Target, a nucleotidyltransferase domain-containing protein from Chloroflexota: MPNQTVQQAIQMMVERLVARFDPEQIILFGSQARESANPASDVDLLVIMPFSGSKRAKQLEMRVALRDITIPKDIILATPDEVTRRRDIVGTIIRPALREGKVLYARSPE

Starting binder, a nanobody (VHH): DVQLQASGGGSVQAGGSLRLSCVASQNLRNFPVLGWYRQVPGSQRERVALIFRSSIGYAGSVEGRFTISRDNAKNSIYLQMNNLKPEDSAVYYCRAANGNNYWGQGTQVTVSS

Structure prediction before any mutation:
Amino acid sequence: MPNQTVQQAIQMMVERLVARFDPEQIILFGSQARESANPASDVDLLVIMPFSGSKRAKQLEMRVALRDITIPKDIILATPDEVTRRRDIVGTIIRPALREGKVLYARSPE
Amino acid sequence: DVQLQASGGGSVQAGGSLRLSCVASQNLRNFPVLGWYRQVPGSQRERVALIFRSSIGYAGSVEGRFTISRDNAKNSIYLQMNNLKPEDSAVYYCRAANGNNYWGQGTQVTVSS
């Protein structure tokens, strides 16, 4: 489990991403999702949502929204269709994120 | 059961203002998600403004013009809409969510040029 300071930053990032982007899911993956994570490890978030236009531009918008939260972080954006296509493909970021990541937020069903 | 009653819509000329209200039948603290969405016939409902716990976010097309707020004592969510444009015309729906989604009945906003 992340330590309390990193956990508070993760919670703040999730709350801001949800309010500003209304995603379908946010998944914590990588080293911070593992029990042995140290505070210096990057926080890796997979944000799943539909979007139009450039993925790179939308990811930048998210990073700008979180810039005052200074812990090391990486934001990976994927559409739901992309997740469906790649969830079982070895070597993608999406597969291990879904298999070993921790779901931090999921939108309520309609 | 949770009920949301939306009101405050109407007709206004471009540049005008309206304030939407949504009264919930339960304590707003029961809902980590509170928001306003809008829908034009034939299109999907789109997010206008959202409160998630302590954070607030807006659609880019309304940022700087619209303000979402809440009054927990009145179990009410508000949307102050300033400098309205014809493209803001839509039915506006309030939303409250926890494990379930609850929607208001909608209130029509019509902005004429």

Residues are numbered sequentially along each chain, not by an antibody scheme. Nothing here is measured: all structures and effects on binding are computed.

The site comprises a target helix bearing E15, V18, A19 and R20, the adjoining loop residue D22, strand residue Y105 and the tail from R107 to E110. The binder's CDR2 lies against the helix, and its CDR3 meets D22 and the tail. From the framework, Y37 hydrogen-bonds to target D22 and R47 to the backbone of target R20. All mutations are in the binder, and the starting design is the first running best.

## Variant 1

L50V/I56V/G57F/N101V alters both contacting loops. L50 packs against target V18, A19 and D22, I56 and G57 graze target A19 and R20, and N101 hydrogen-bonds to the target's S108 backbone. The predicted binding outlook is strongly negative. No reliable pose emerges. Valine cannot form asparagine's side-chain hydrogen bond, and phenylalanine may crowd the helix, but the effects cannot be separated.

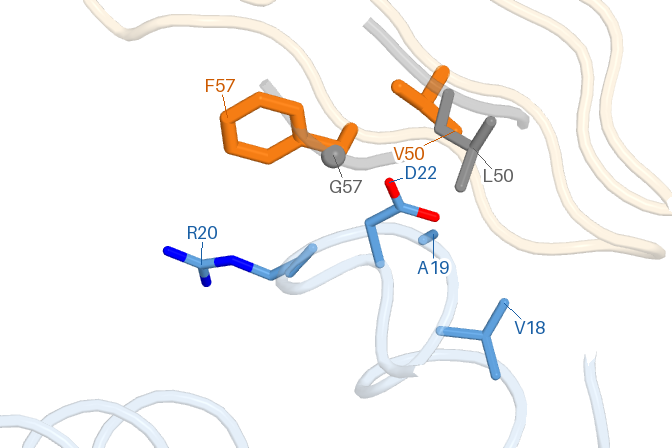
L50V and G57F beside target V18, A19, R20 and D22, with old side chains gray, new ones orange and target residues blue. Dashes in these pictures mark polar contacts in a single prediction; a bond that most other predictions lack is treated as absent in the text.

## Variant 2

F52L/R53N/G57P/G99L changes F52, which rests on target E15, V18, A19 and Y105, and R53, which forms a salt bridge with E15. G57 skims the helix and G99 the tail. Predicted binding strength is far lower than for the running best. The placement is uncertain, possibly reflecting the loss of a ring, a charge or two flexible glycines.

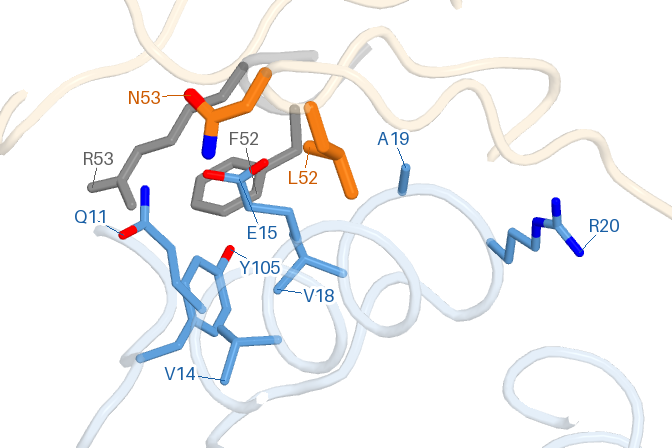
F52L and R53N, overlaid on the earlier pose, near target E15, V18, A19 and Y105.

## Variant 3

N101T replaces the CDR3 asparagine bonded to the target's S108 backbone. According to the prediction, it makes the binder better at holding the target. T101 hydrogen-bonds to the backbones of target S108 and P109, including a main-chain bond with P109, and packs against E110. Threonine remains polar, and its branched side chain may favor an extended backbone that lies along the tail. N101T is carried forward.

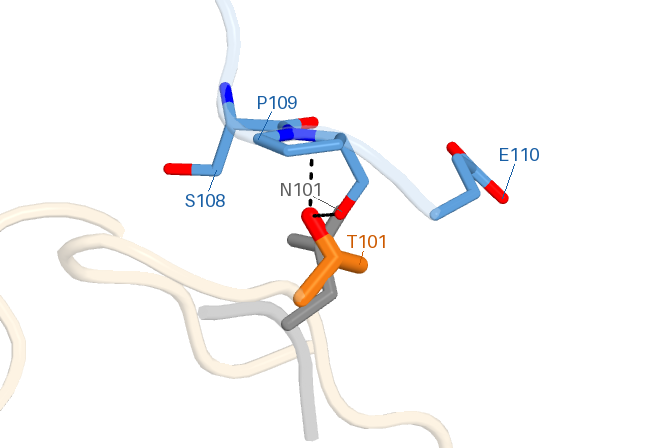
N101T beside target S108, P109 and E110.

## Variant 4

S55G/G57D/R95H/G99E affects S55, which lies against target E15, and two glycines at the interface edge. R95 forms a salt bridge with target D22, close to the like-charged target R107. With these mutations, the binder is predicted to bind much less tightly. It finds no dependable pose. Histidine is shorter than arginine and mostly uncharged, so a broken salt bridge is one plausible cause.

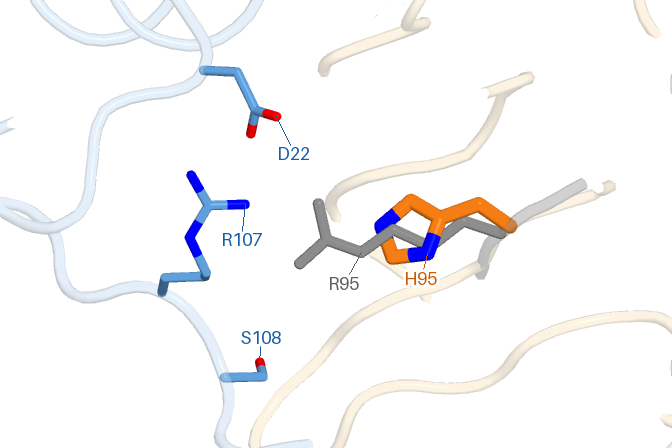
R95H, overlaid on the earlier pose, near target D22, R107 and S108.

## Variant 5

F52Y/G57T adds a hydroxyl to the ring contacting target E15, V18, A19 and Y105, and a side chain beside target A19 and R20. The pair greatly weakens modelled binding. The complex is unresolved, and this variant alone cannot show which mutation is responsible.

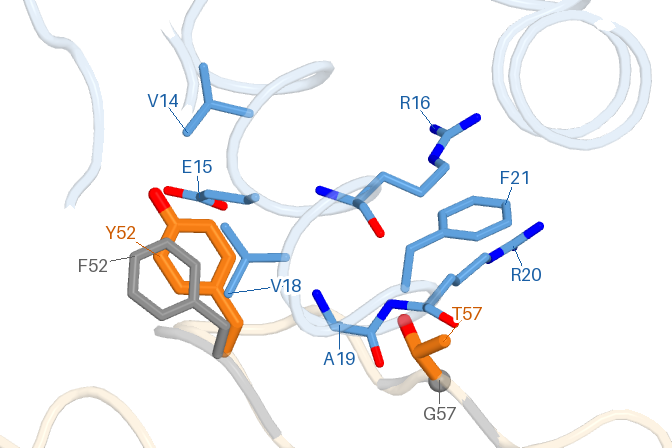
F52Y and G57T, overlaid on the earlier pose, near target E15, V18, A19 and R20.

## Variant 6

The binder is altered by F52R/R53N, replacing the same ring and an arginine that, in the running best, simply packs against target E15. Its predicted grip is sharply loosened. No convincing pose remains. Arginine might complement E15, but its charge probably suits the nonpolar V18 and A19 poorly. R53N may also contribute.

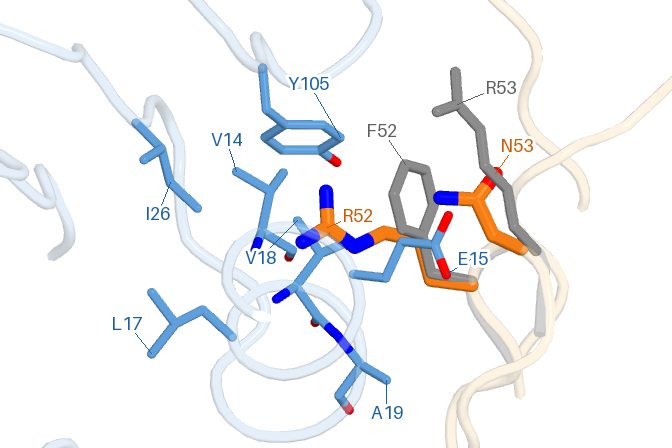
F52R and R53N, overlaid on the earlier pose, near target E15, V18, A19 and Y105.

## Variant 7

L50F/F52Y/R53K/S54P changes the CDR2 residues covering the target helix, including S54, which hydrogen-bonds to target E15. The computed binding outlook is very unfavorable. The binder has no settled position. Proline removes the serine hydroxyl and constrains the loop, while two enlarged neighbors may compete for space.

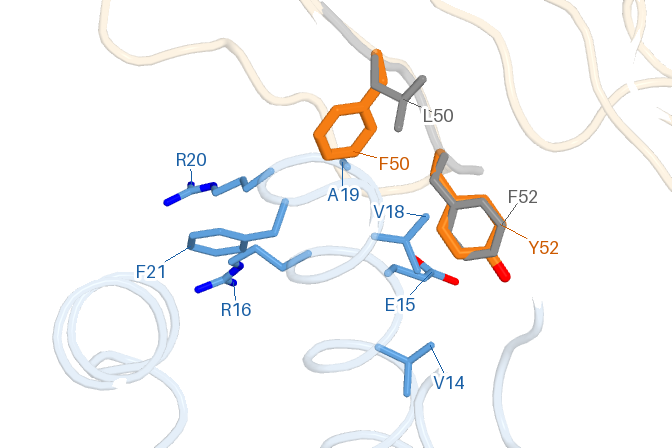
F52Y and L50F, overlaid on the earlier pose, near target E15, V18, A19 and R20.

## Variant 8

L50F alone replaces the leucine against target V18, A19 and D22. Predicted binding strength falls far below that of the running best. No trustworthy pose is found. Both side chains are hydrophobic, so shape is the likely problem, with a rigid ring fitting poorly where leucine sits. This mutation could suffice to explain variant 7.

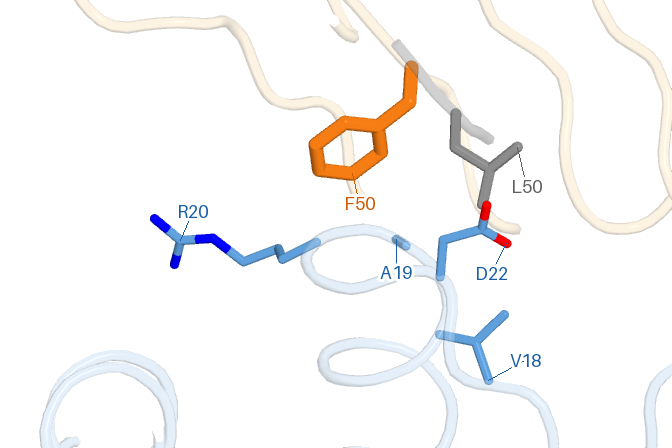
L50F beside target V18, A19, R20 and D22.

## Variant 9

S55Q/Y58N lengthens the serine touching target E15 and replaces a tyrosine with no lasting target contact. According to the prediction, the binder becomes much worse at holding the target. Its placement is unclear, and the contacts offer little explanation. Y58 might support the nanobody's own structure.

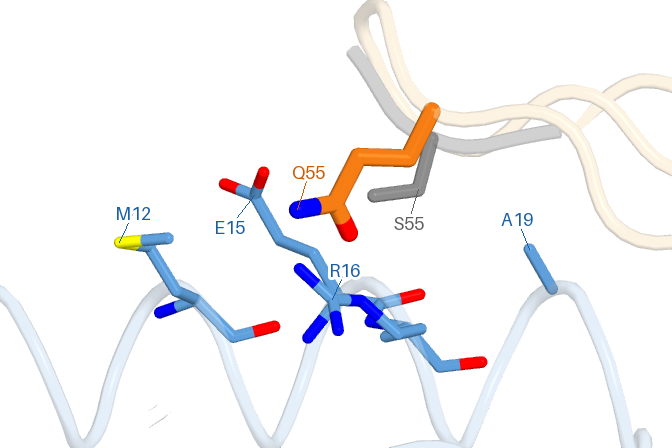
S55Q, overlaid on the earlier pose, near target M12, E15, R16 and A19.

## Variant 10

F52I replaces only the ring lying on target E15, V18, A19 and Y105. With it, the binder is expected to bind far less tightly. No pose is well supported. Hydrophobicity alone seems insufficient, as branched isoleucine probably cannot cover this patch like a flat ring.

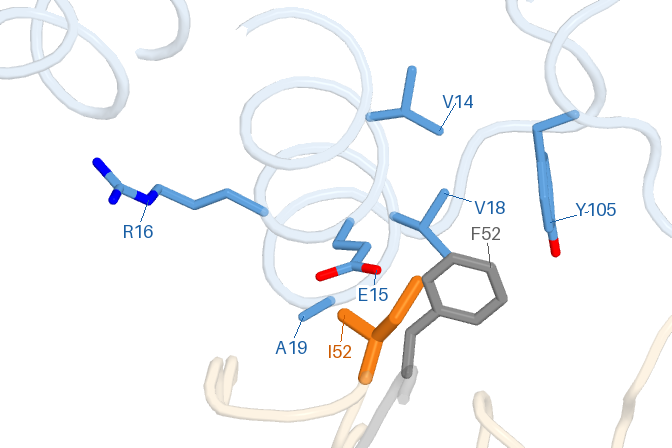
F52I beside target E15, V18, A19 and Y105.

## Variant 11

S54G/Y58L/R95E/T101P changes the noncontacting Y58 and the residues bonded to target E15, D22 and the tail. Together they severely weaken predicted binding. The model yields no credible complex. Glutamate would repel target D22, glycine lacks serine's hydroxyl, and proline has no backbone NH to donate, so several causes are plausible.

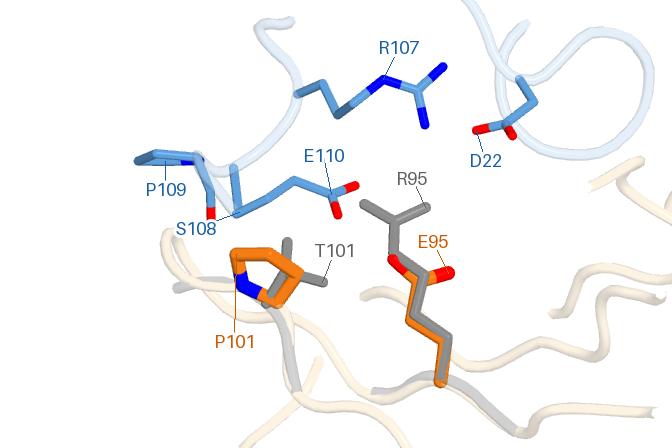
T101P and R95E, overlaid on the earlier pose, near target D22 and R107 to E110.

## Variant 12

The binder is altered by R95Q, neutralizing the residue paired with target D22 and close to target R107. Its modelled grip is greatly loosened. Q95 makes no persistent target contact. Binder L50 also loses its packing on target D22, and binder W103 its hydrogen bond to target E110, although binder R47 gains one to the target's A19 backbone. The salt bridge apparently outweighs any repulsion from R107 and may keep neighboring contacts aligned.

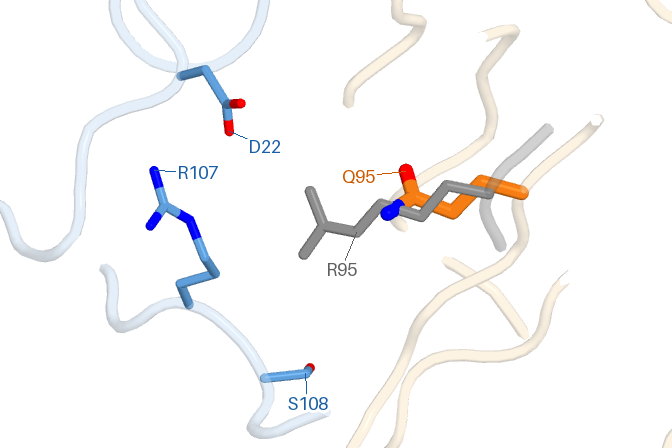
R95Q beside target D22, R107 and S108.

## Variant 13

F52Y/N100R changes the ring on target E15, V18, A19 and Y105, and a CDR3 residue that only brushes target S108 and P109. The predicted binding outlook is positive. Y52 keeps the same packing partners and R100 remains peripheral, so the contacts do not explain the gain or assign it to either mutation. Tyrosine's acceptance here casts suspicion on G57T in variant 5. Both F52Y and N100R are carried forward.

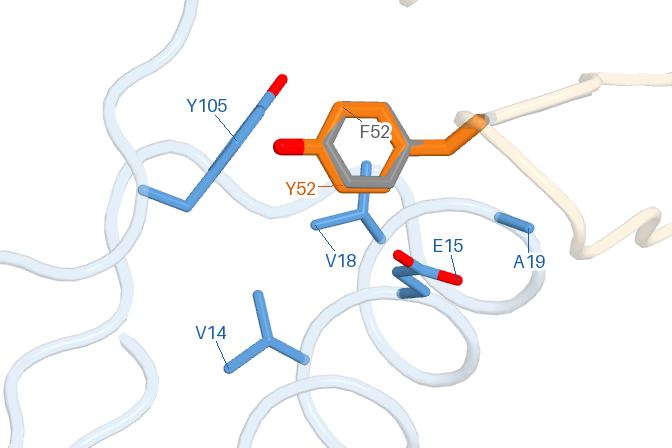
F52Y beside target V14, E15, V18, A19 and Y105.

## Variant 14

V33G/S55E replaces a CDR1 valine without stable target contact and the serine against target E15. Computed binding strength is far lower than for the running best. The pose is indeterminate. Glycine could remove internal support for the loops, or glutamate could repel E15, and this pair does not distinguish the two.

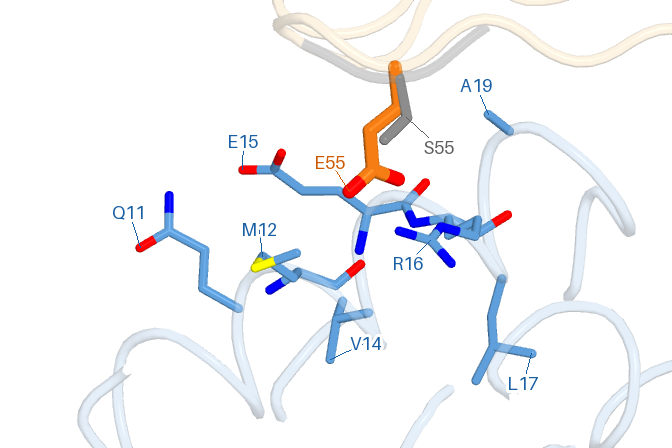
S55E, overlaid on the earlier pose, near target M12, E15, R16 and A19.

## Variant 15

Y52H/R53N/S55T/G57M changes three residues touching target E15, among them the ring, and the glycine near target A19 and R20. According to the prediction, the binder holds the target far less well. It adopts no reliable orientation. Histidine's smaller, more polar ring may cover the helix poorly, though any of the other mutations could contribute.

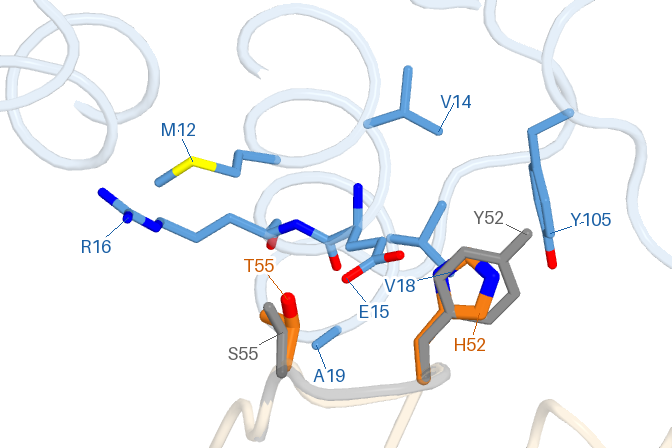
Y52H and S55T, overlaid on the earlier pose, near target E15, R16, V18 and Y105.

## Variant 16

Y52W enlarges the ring against target E15, V18, A19 and Y105. With it, the binder is predicted to bind much more weakly. No clear pose results. Together with F52I, this suggests that the patch suits a single six-membered ring and that tryptophan is too bulky.

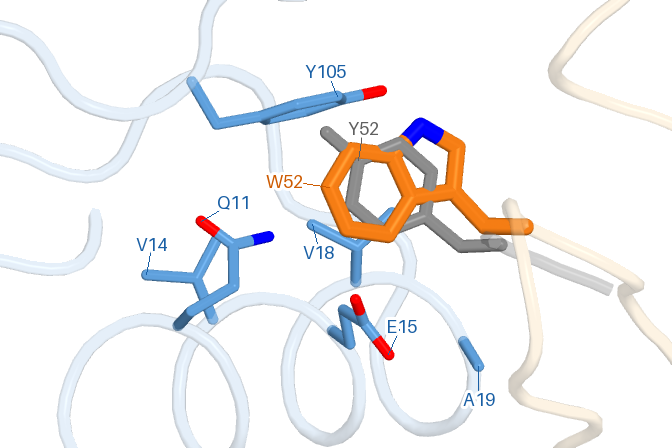
Y52W beside target E15, V18, A19 and Y105.

## Variant 17

S54K/G57A replaces the serine hydrogen-bonded to target E15 and the glycine skimming target A19 and R20. The pair strongly weakens computed binding. The arrangement of the complex is uncertain. Despite its complementary charge, lysine may be too long to mimic serine, or even a methyl group at position 57 may be disruptive.

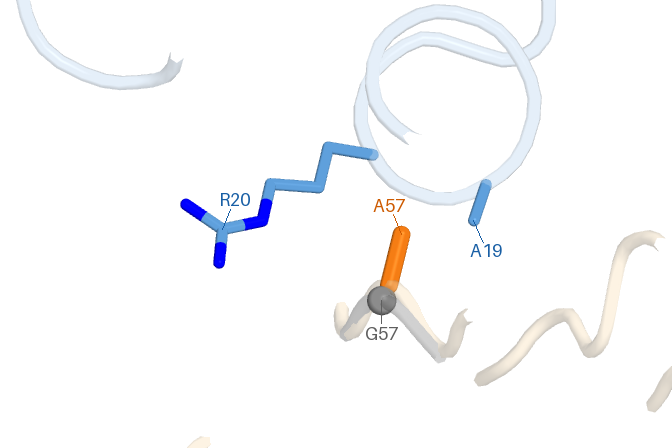
G57A, overlaid on the earlier pose, near target A19 and R20.

## Variant 18

The binder is altered by L28I/R29S/R53K/S55E. L28 and R29 in CDR1 make no sustained target contact, while R53 and S55 pack against target E15. Its predicted grip is tightened. K53 and E55 keep that packing, and E55 also packs against target R16 and forms a salt bridge with it. Binder G99 gains a backbone hydrogen bond to target S108, while I28 and S29 stay off the interface.

The new charge pair is a plausible cause, although no mutation is isolated. It also makes V33G the likelier problem in variant 14. All four mutations are carried forward.

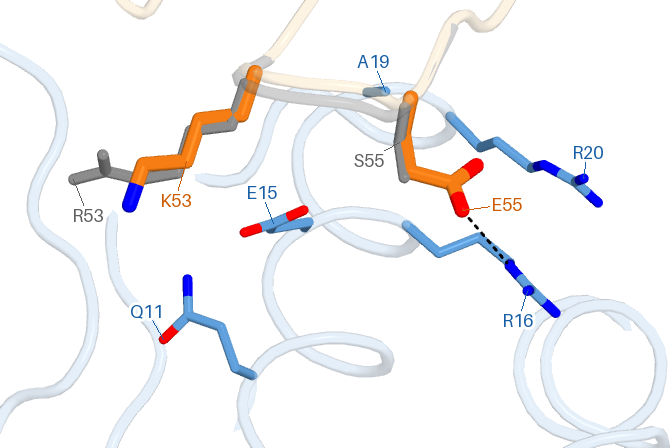
S55E and R53K beside target Q11, E15, R16, A19 and R20.

## Variant 19

Y52I/I56N/G57T/R100T changes the ring covering the target helix, two residues grazing target A19 and R20, and one at the edge of the tail. The modelled binding outlook is strongly negative. No pose is predicted with confidence. Isoleucine at position 52 was already very unfavorable alone, which could account for this result.

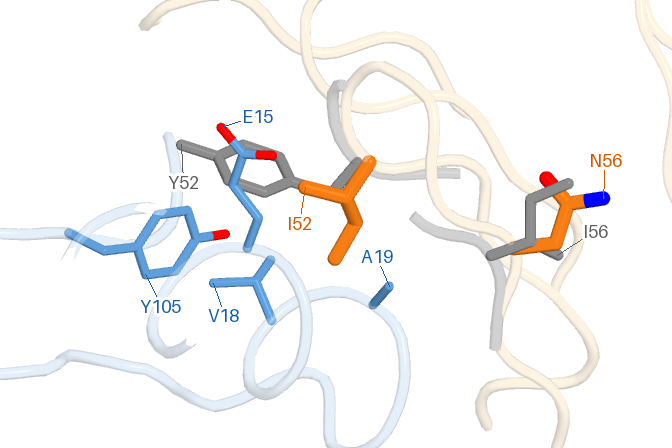
Y52I and I56N, overlaid on the earlier pose, near target E15, V18, A19 and Y105.

## Final design

The overall best is variant 18, which carries L28I/R29S/F52Y/R53K/S55E/N100R/N101T relative to the start. It is predicted to bind far better than the starting design, with a confidently modelled interface.

Final sequence: DVQLQASGGGSVQAGGSLRLSCVASQNISNFPVLGWYRQVPGSQRERVALIYKSEIGYAGSVEGRFTISRDNAKNSIYLQMNNLKPEDSAVYYCRAANGRTYWGQGTQVTVSS

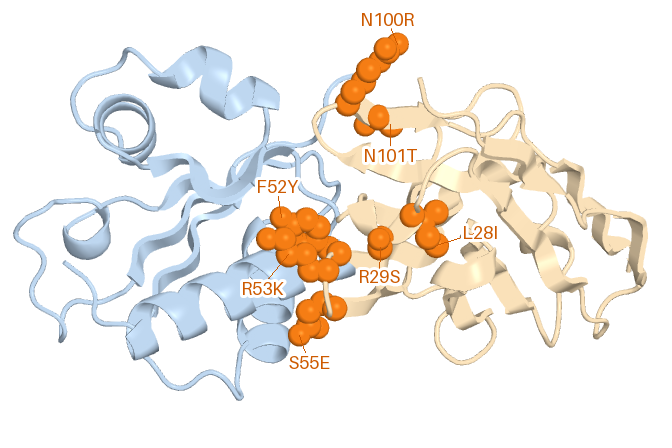
The whole final complex, with the target pale blue, the binder pale orange and side chains that differ from the start as orange spheres.

The predictions favor closely fitted packing on the target helix around V18 and A19, with leucine at binder position 50 and phenylalanine or tyrosine at 52. They also favor arginine at binder position 95 against target D22, which framework Y37 and R47 contact too. Along the target tail, threonine at binder position 101 is preferred to asparagine, with binder G99 and W103 adding hydrogen bonds to target S108 and E110. Serine at binder position 54 for target E15 and glutamate at 55 for target R16 complete the interface, although neither is tested alone.

The changes to avoid, by these predictions, are phenylalanine at binder position 50, isoleucine or tryptophan at 52, and loss of the positive charge at 95. Binder G57 is also best retained, since every variant replacing it fares much worse, though always alongside other mutations.